# Mutational analysis of a minibinder against acylphosphatase

The target was acylphosphatase, with the sequence: MNRDSEMLRLHIFISGRVQGVGFRNFIRTKAEELNLTGWIKNLEDGRVEAVFAGRENKVKEISAAVQTGPSLARVDNVDSKQEEYVDEFDKFRIVF

The starting design was an 82-residue minibinder: MRELYEQAYEFLKKLKKAFEKGDYEKAYRKIKHLFINVKDLFNNPELNSLAKQGVIAFAKGDLKKAEKTIKKIEKWFKKALA

Co-folded model of the target and the binder:
Amino acid sequence: MNRDSEMLRLHIFISGRVQGVGFRNFIRTKAEELNLTGWIKNLEDGRVEAVFAGRENKVKEISAAVQTGPSLARVDNVDSKQEEYVDEFDKFRIVF
Amino acid sequence: MRELYEQAYEFLKKLKKAFEKGDYEKAYRKIKHLFINVKDLFNNPELNSLAKQGVIAFAKGDLKKAEKTIKKIEKWFKKALA
């Protein structure tokens, strides 16, 4: 199966030292480079929440970037869930 | 940028409401969240300083300074969104 023909929607929660370290900008830049859509936000409980929508191989790439994060981040845990893809986003957005 | 300012302002309304109801623990959690977000997203020196002052005021239990700081932050956003 050609992986470029399959679209995914990945819903992720990221725990660790992931707020106040430029995490959202790091991920937004990567998502734009990979032509992914969706959003990313800081939660009040200290986690980062994101949705990535796009081609399967590109969603896998951003998932790897999430595990690494920017240099100041420390990613302790990543909970992810694949959900049904629907063409719902026109760009990748940072949300407050 | 305007969309993010509007979202931040909506969050500030929730912070202010918690403070007015006397739920100072909730208000403190919200001002800390506000500070991290505005520093990371906007990095405006005046706004950063105001948000930090708010966090410190709550940590010291100085409710008068906390209230004044919340009002200053509100004025900042109203001006930015005008």
């Amino acid at each position: 199966m050609n992986r470029d023909s399959e679209m995914l929607r990945l819903h992720i929660f990221i725990s660790g030292r992931v707020q106040g370290v430029g995490f959202r900008n790091f991920i937004r830049t990567k998502a734009e480079e990979l032509n992914l859509t969706g959003w990313i936000k800081n939660l009040e409980d200290g986690r980062v929440e994101a949705v990535f929508a796009g081609r399967e191989n590109k969603v896998k790439e951003i998932s790897a970037a999430v595990q690494t994060g920017p240099s100041l981040a420390r990613v302790d845990n990543v909970d992810s869930k694949q959900e049904e893809y629907v063409d719902e986003f026109d760009k990748f957005r940072i949300v407050f | 940028m305007r969309e993010l300012y509007e979202q931040a302002y909506e969050f500030l309304k929730k912070l202010k409401k918690a403070f007015e109801k006397g739920d100072y623990e909730k208000a403190y959690r919200k001002i800390k969240h506000l500070f991290i977000n505005v520093k990371d997203l906007f990095n405006n020196p005046e706004l950063n300083s105001l948000a930090k002052q708010g966090v410190i005021a709550f940590a010291k239990g100085d409710l008068k300074k906390a209230e004044k700081t919340i009002k200053k932050i509100e004025k900042w956003f109203k001006k930015a969104l005008a």

Nothing was measured experimentally; all structures and binding effects are computational predictions.

1. Introducing I36->N in the binder's second helix gave a decline in predicted binding. Both isoleucine and the more polar asparagine rested against target Q19, but contacts shifted elsewhere. Binder D40 gained hydrogen bonds to target G20, V21 and N25 while losing its salt bridge to R24, and binder R29 and L41 parted from target E44 and F96, respectively. These losses may have outweighed the gains. The starting sequence remained the working design.

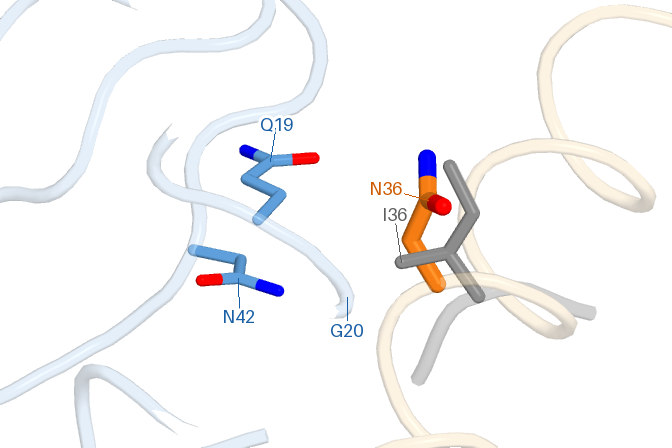
I36->N near target Q19, G20 and N42, with the old side chain in gray, the new one in orange and target residues in blue. These views use one predicted model apiece and draw its polar contacts as dashes; the discussion ignores those that don't recur across predictions.

2. Against the target, the Q7->M form was predicted to perform far worse than the working design. In the first helix, Q7 had lain against target F96 and hydrogen-bonded to its backbone. Methionine is similar in size but lacks the amide, so loss of that bond was a plausible cause. The variant could not be placed reliably on the target, leaving its contacts unknown, and Q7 was kept.

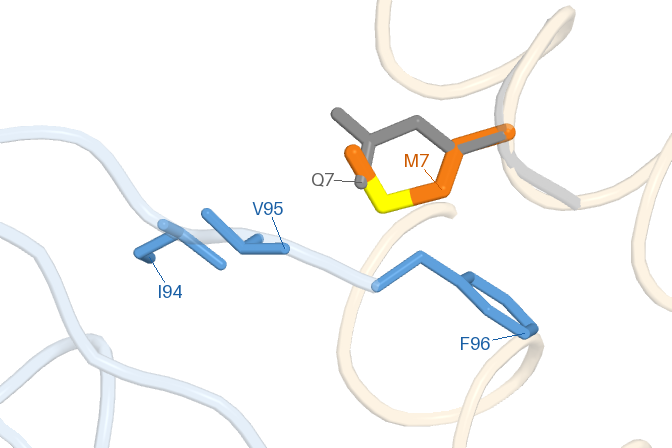
Q7->M, with the variant laid onto the earlier design's pose, beside target I94, V95 and F96.

3. The main finding for Q7->R was that it greatly weakened the predicted interaction. Again, no dependable binding arrangement emerged. Arginine can donate hydrogen bonds but is longer than glutamine and charged, which suggested that polarity alone was not enough beside target F96. The mutation was discarded.

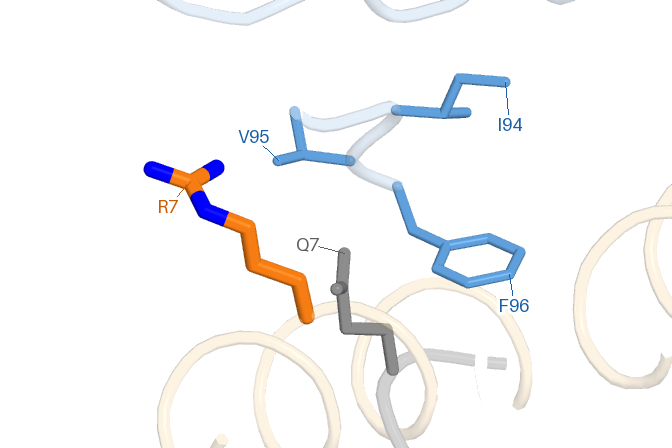
Q7->R beside target I94, V95 and F96.

4. Introducing L34->A in the second helix produced no appreciable shift in predicted binding. Leucine had leaned on target F96, whereas the short alanine hardly reached it. This hydrophobic contact appeared dispensable, perhaps because several other binder residues also surrounded F96. With nothing gained, L34 stayed.

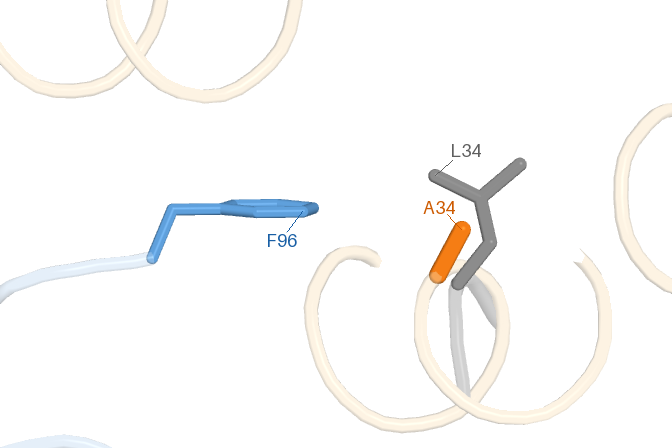
L34->A next to target F96.

5. The H33->F form performed better than the working design in the predictions. Like histidine, phenylalanine at this second-helix position lay against target N42, L43 and E44. Elsewhere, binder N37 gained a hydrogen bond to target N42, while binder R29 lost its salt bridge to E44 and L34 its contact with F96. The larger, less polar ring probably fitted this surface more closely. F33 was carried forward.

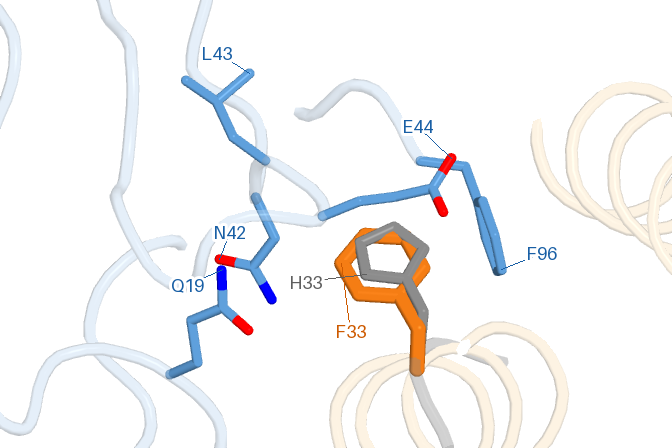
H33->F among target Q19, N42, L43, E44 and F96.

6. The effect of D40->E, further along the second helix, was to strengthen the predicted interaction. Both acids formed a salt bridge with target R24 and a hydrogen bond to the backbone of target G22, so the contacts did not explain the gain. Glutamate's extra methylene may have allowed the same partners to be reached with less strain. E40 joined F33 in the working design.

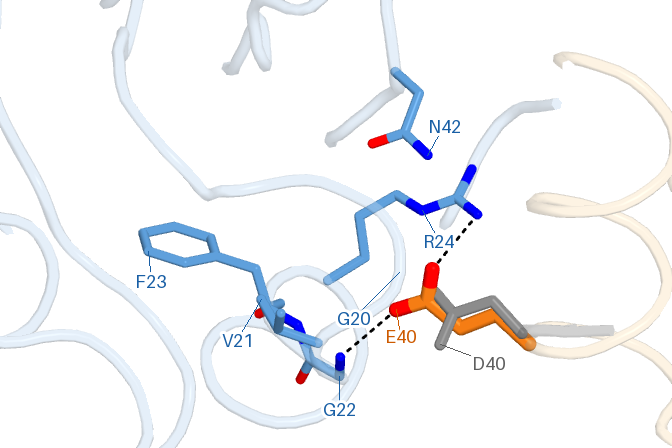
D40->E beside target G20, V21, G22, F23, R24 and N42.

7. Introducing F33->Y brought a steep decline in predicted binding. Tyrosine preserved the contacts with target N42, L43 and E44, added a hydrogen bond to the N42 backbone and reached target F96, as did binder V38. These additions gave no hint of the decline. One possibility is that burying the hydroxyl cost more than its hydrogen bond returned. F33 was retained.

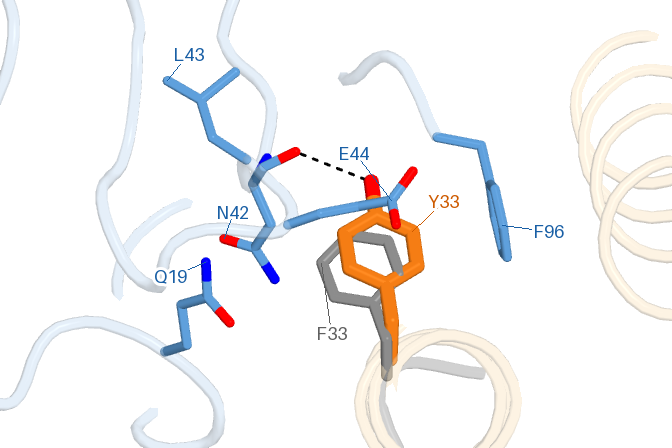
F33->Y among target Q19, N42, L43, E44 and F96.

8. Against the target, the K30->H form was computed to perform much worse than the working design. The second-helix lysine had formed a salt bridge with target E44, which histidine replaced with a hydrogen bond. Since histidine is shorter and mostly uncharged at neutral pH, the result pointed to a need for positive charge within reach of E44. K30 stayed.

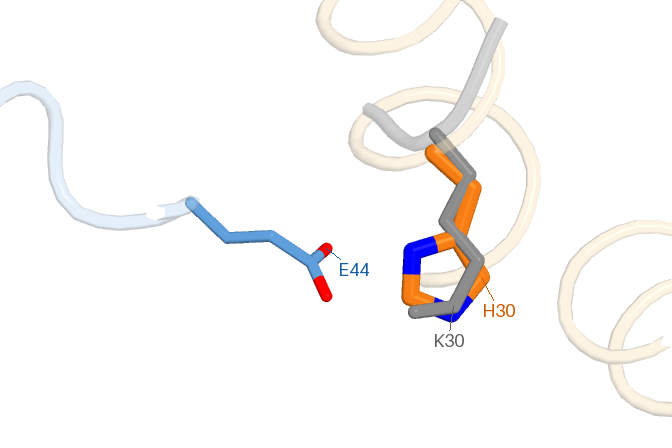
K30->H opposite target E44.

9. What mattered about N37->E was that it strengthened the modelled interaction. From the second helix, asparagine had hydrogen-bonded to target R24 and N42 and touched F96. Glutamate turned the R24 contact into a salt bridge, kept the others and also settled against N42, while binder F33 now reached target F96. A further negative charge beside the arginine was the likely benefit. The working design now carried F33, E37 and E40.

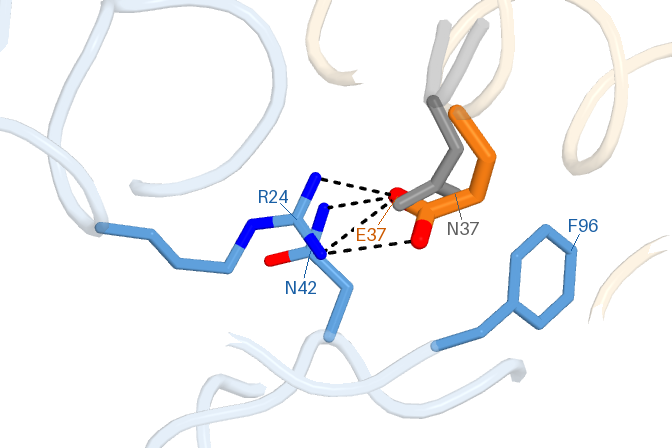
N37->E with target R24, N42 and F96.

10. Introducing F35->R left predicted binding essentially unchanged. Although this position lay in the second helix, neither side chain made a persistent contact with the target. That probably explained why exchanging an aromatic ring for a charged group mattered so little. The mutation was not adopted.

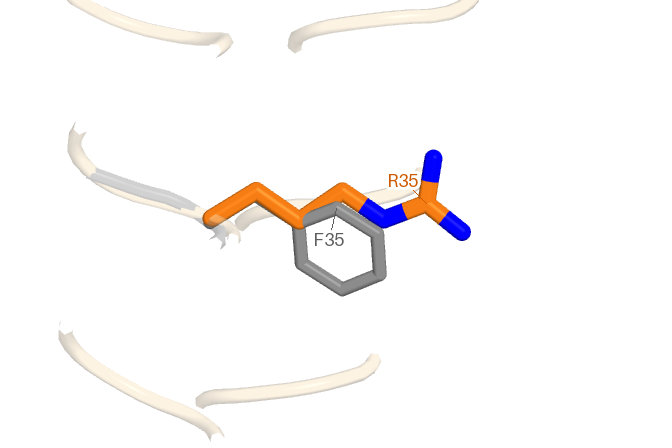
F35->R, with no target residue near enough to be drawn.

11. The D23->E form was predicted to perform on a par with the working design. Neither acid engaged the target consistently from this binder loop, and the charge was conserved. The contact between binder F33 and target F96 lapsed without evident cost. D23 was kept.

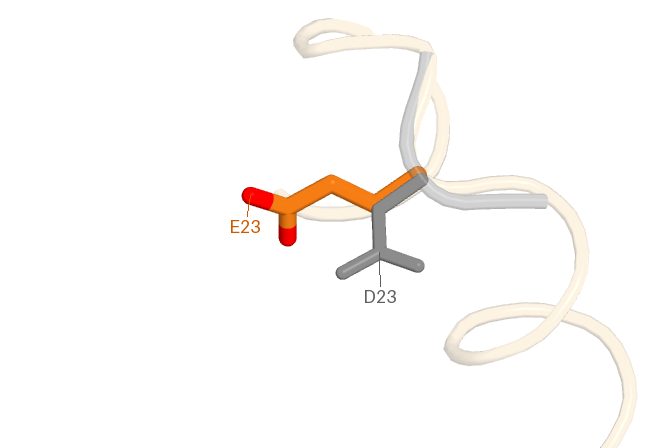
D23->E, with no target residue within drawing range.

12. The consequence of E40->K was a severe weakening of the predicted interaction. In the working design, E40 by now rested on target G20, accepted hydrogen bonds from the backbone of G20, V21 and G22, and paired with R24. Lysine only grazed R24, and binder Q7 also lost its packing against target F96. A positive amine cannot accept bonds from backbone NH groups and would be expected to repel arginine, which likely accounted for the loss. E40 remained.

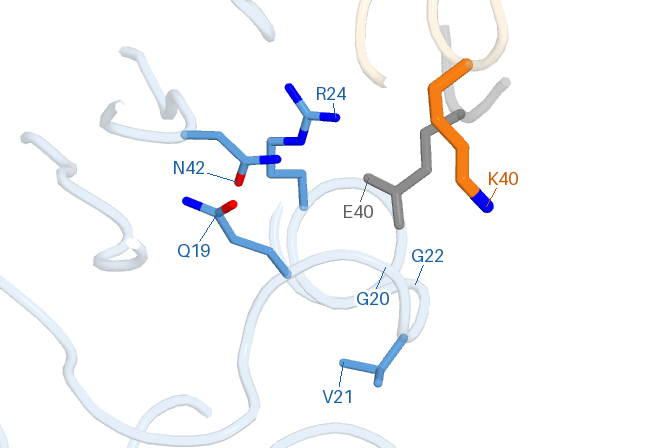
E40->K beside target Q19, G20, V21, G22, R24 and N42.

13. Introducing K39->R in the second helix made no clear difference to predicted binding. Despite adjoining binder E40, neither basic residue held a lasting contact with the target. Binder F33 again lost touch with target F96, further suggesting that this contact was secondary. The working design kept K39.

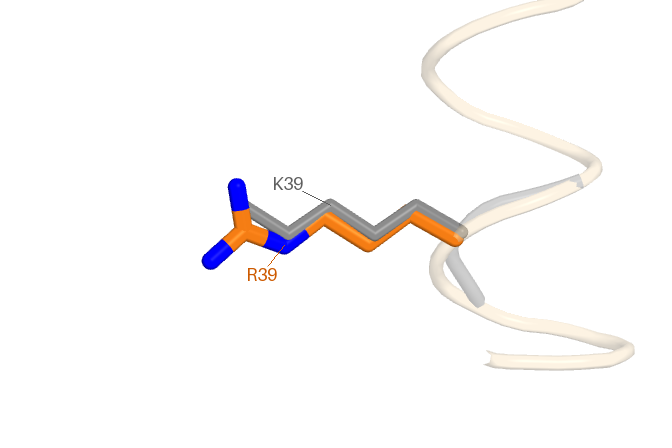
K39->R, with no target residue close enough to appear.

14. Against the target, the E40->S form fared far worse than the working design in the predictions. Serine hydrogen-bonded to target R24 but gave up the salt bridge and the hold on the G20 to G22 loop. A small, neutral side chain apparently lacked the necessary reach and charge, even without the repulsion expected of lysine. It was rejected.

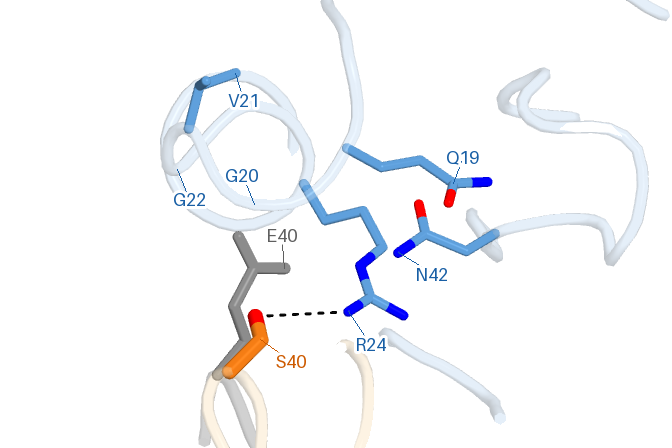
E40->S beside target Q19, G20, V21, G22, R24 and N42.

15. The central result for F33->A was that it sharply weakened the computed interaction. The ring had spanned target N42, L43, E44 and F96, whereas alanine maintained no contact. Binder E37 also lost its hydrogen bond and packing with target N42, suggesting that the ring helped position its neighbour as well as covering the surface. F33 was kept.

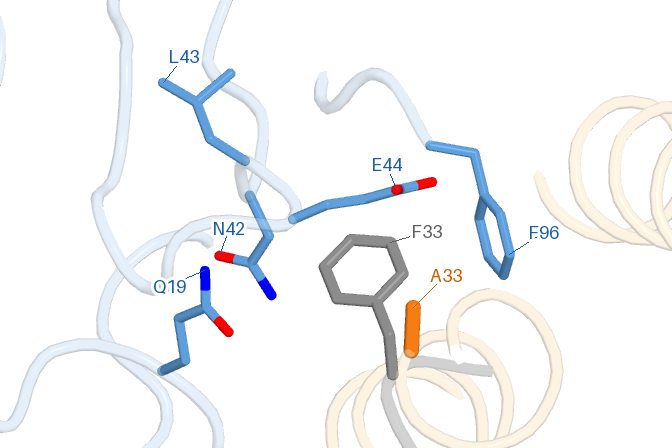
F33->A among target Q19, N42, L43, E44 and F96.

16. Introducing Q7->Y led to a large drop in predicted binding. Tyrosine lay against target V95 and F96 but did not reproduce glutamine's hydrogen bond to the F96 backbone. Together with the methionine and arginine results, this implied that a well-placed amide was worth more here than added bulk. Q7 stayed.

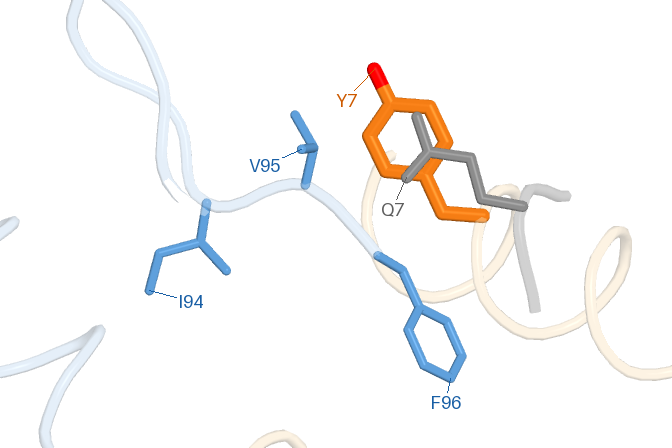
Q7->Y beside target I94, V95 and F96.

17. The F33->M form was predicted to perform far below the working design. Of the ring's target partners, methionine retained only E44, and a new contact between binder L41 and target I94 did not compensate. Hydrophobicity alone seemed insufficient, as a flexible chain covered less of this patch than a flat ring. The mutation was set aside.

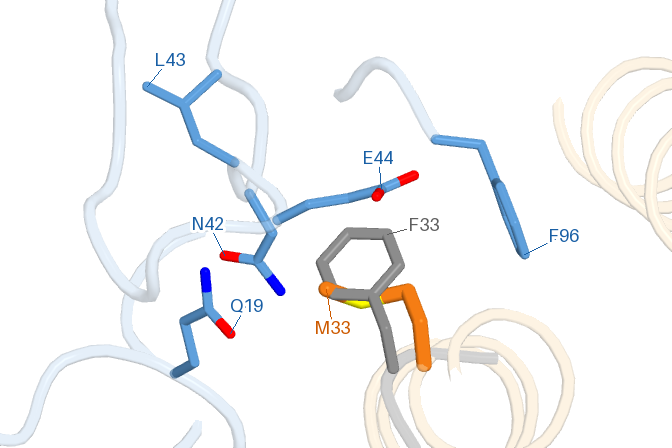
F33->M among target Q19, N42, L43, E44 and F96.

18. The point to note about F11->V, in the first helix, was that it greatly weakened the predicted interaction. Phenylalanine had touched both target E44 and F96. The smaller, branched valine reached only F96, and binder L34 lost a contact with F96 that had reappeared in the working design. The large ring probably filled space between the binder helices and the target, and it was retained.

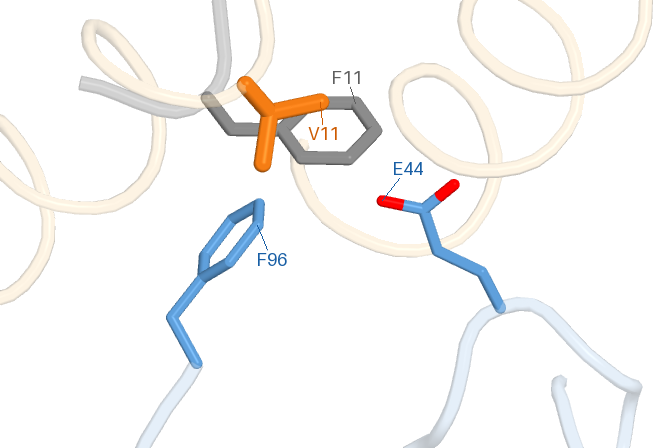
F11->V next to target E44 and F96.

The best design overall combined H33->F, D40->E and N37->E. It was predicted to bind far better than the starting design, and its interface was modelled with confidence.

Its sequence was: MRELYEQAYEFLKKLKKAFEKGDYEKAYRKIKFLFIEVKELFNNPELNSLAKQGVIAFAKGDLKKAEKTIKKIEKWFKKALA

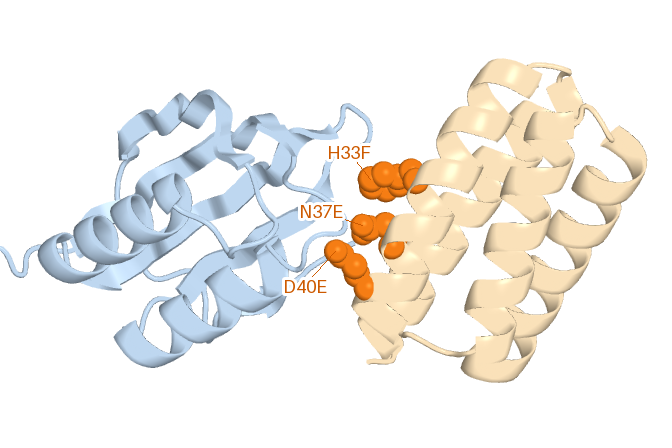
The whole final complex, with the target in pale blue, the binder in pale orange and side chains that differ from the start as orange spheres.

Overall, the predictions favored complementary charges at target R24 and E44. Glutamates at binder positions 37 and 40 both paired with R24, with E37 also engaging target N42 and E40 the backbone of the G20 to G22 loop. Position 40 appeared to need both length and negative charge, since aspartate was less effective and serine and lysine were far worse than glutamate. Opposite target E44, lysine at position 30 was strongly preferred to histidine.

The predictions also favored phenylalanine at binder position 33, across target N42 to E44, and at position 11, against target E44 and F96. Position 33 was selective, with histidine inferior and tyrosine, methionine and alanine much more so. Target F96 was best served by glutamine at position 7, which bonded to its backbone, while binder A8, L34 and L41 lay against it and L4 touched neighbouring V95. Of these aliphatic residues only L34 was varied, and it tolerated alanine.

On this computed evidence, the changes to avoid are replacing Q7, shrinking either phenylalanine, adding a hydroxyl to F33, removing the charge at position 30 or 40, and exchanging I36 for asparagine. The substitutions tried at binder positions 23, 35 and 39, which made no consistent target contact, offered no predicted advantage.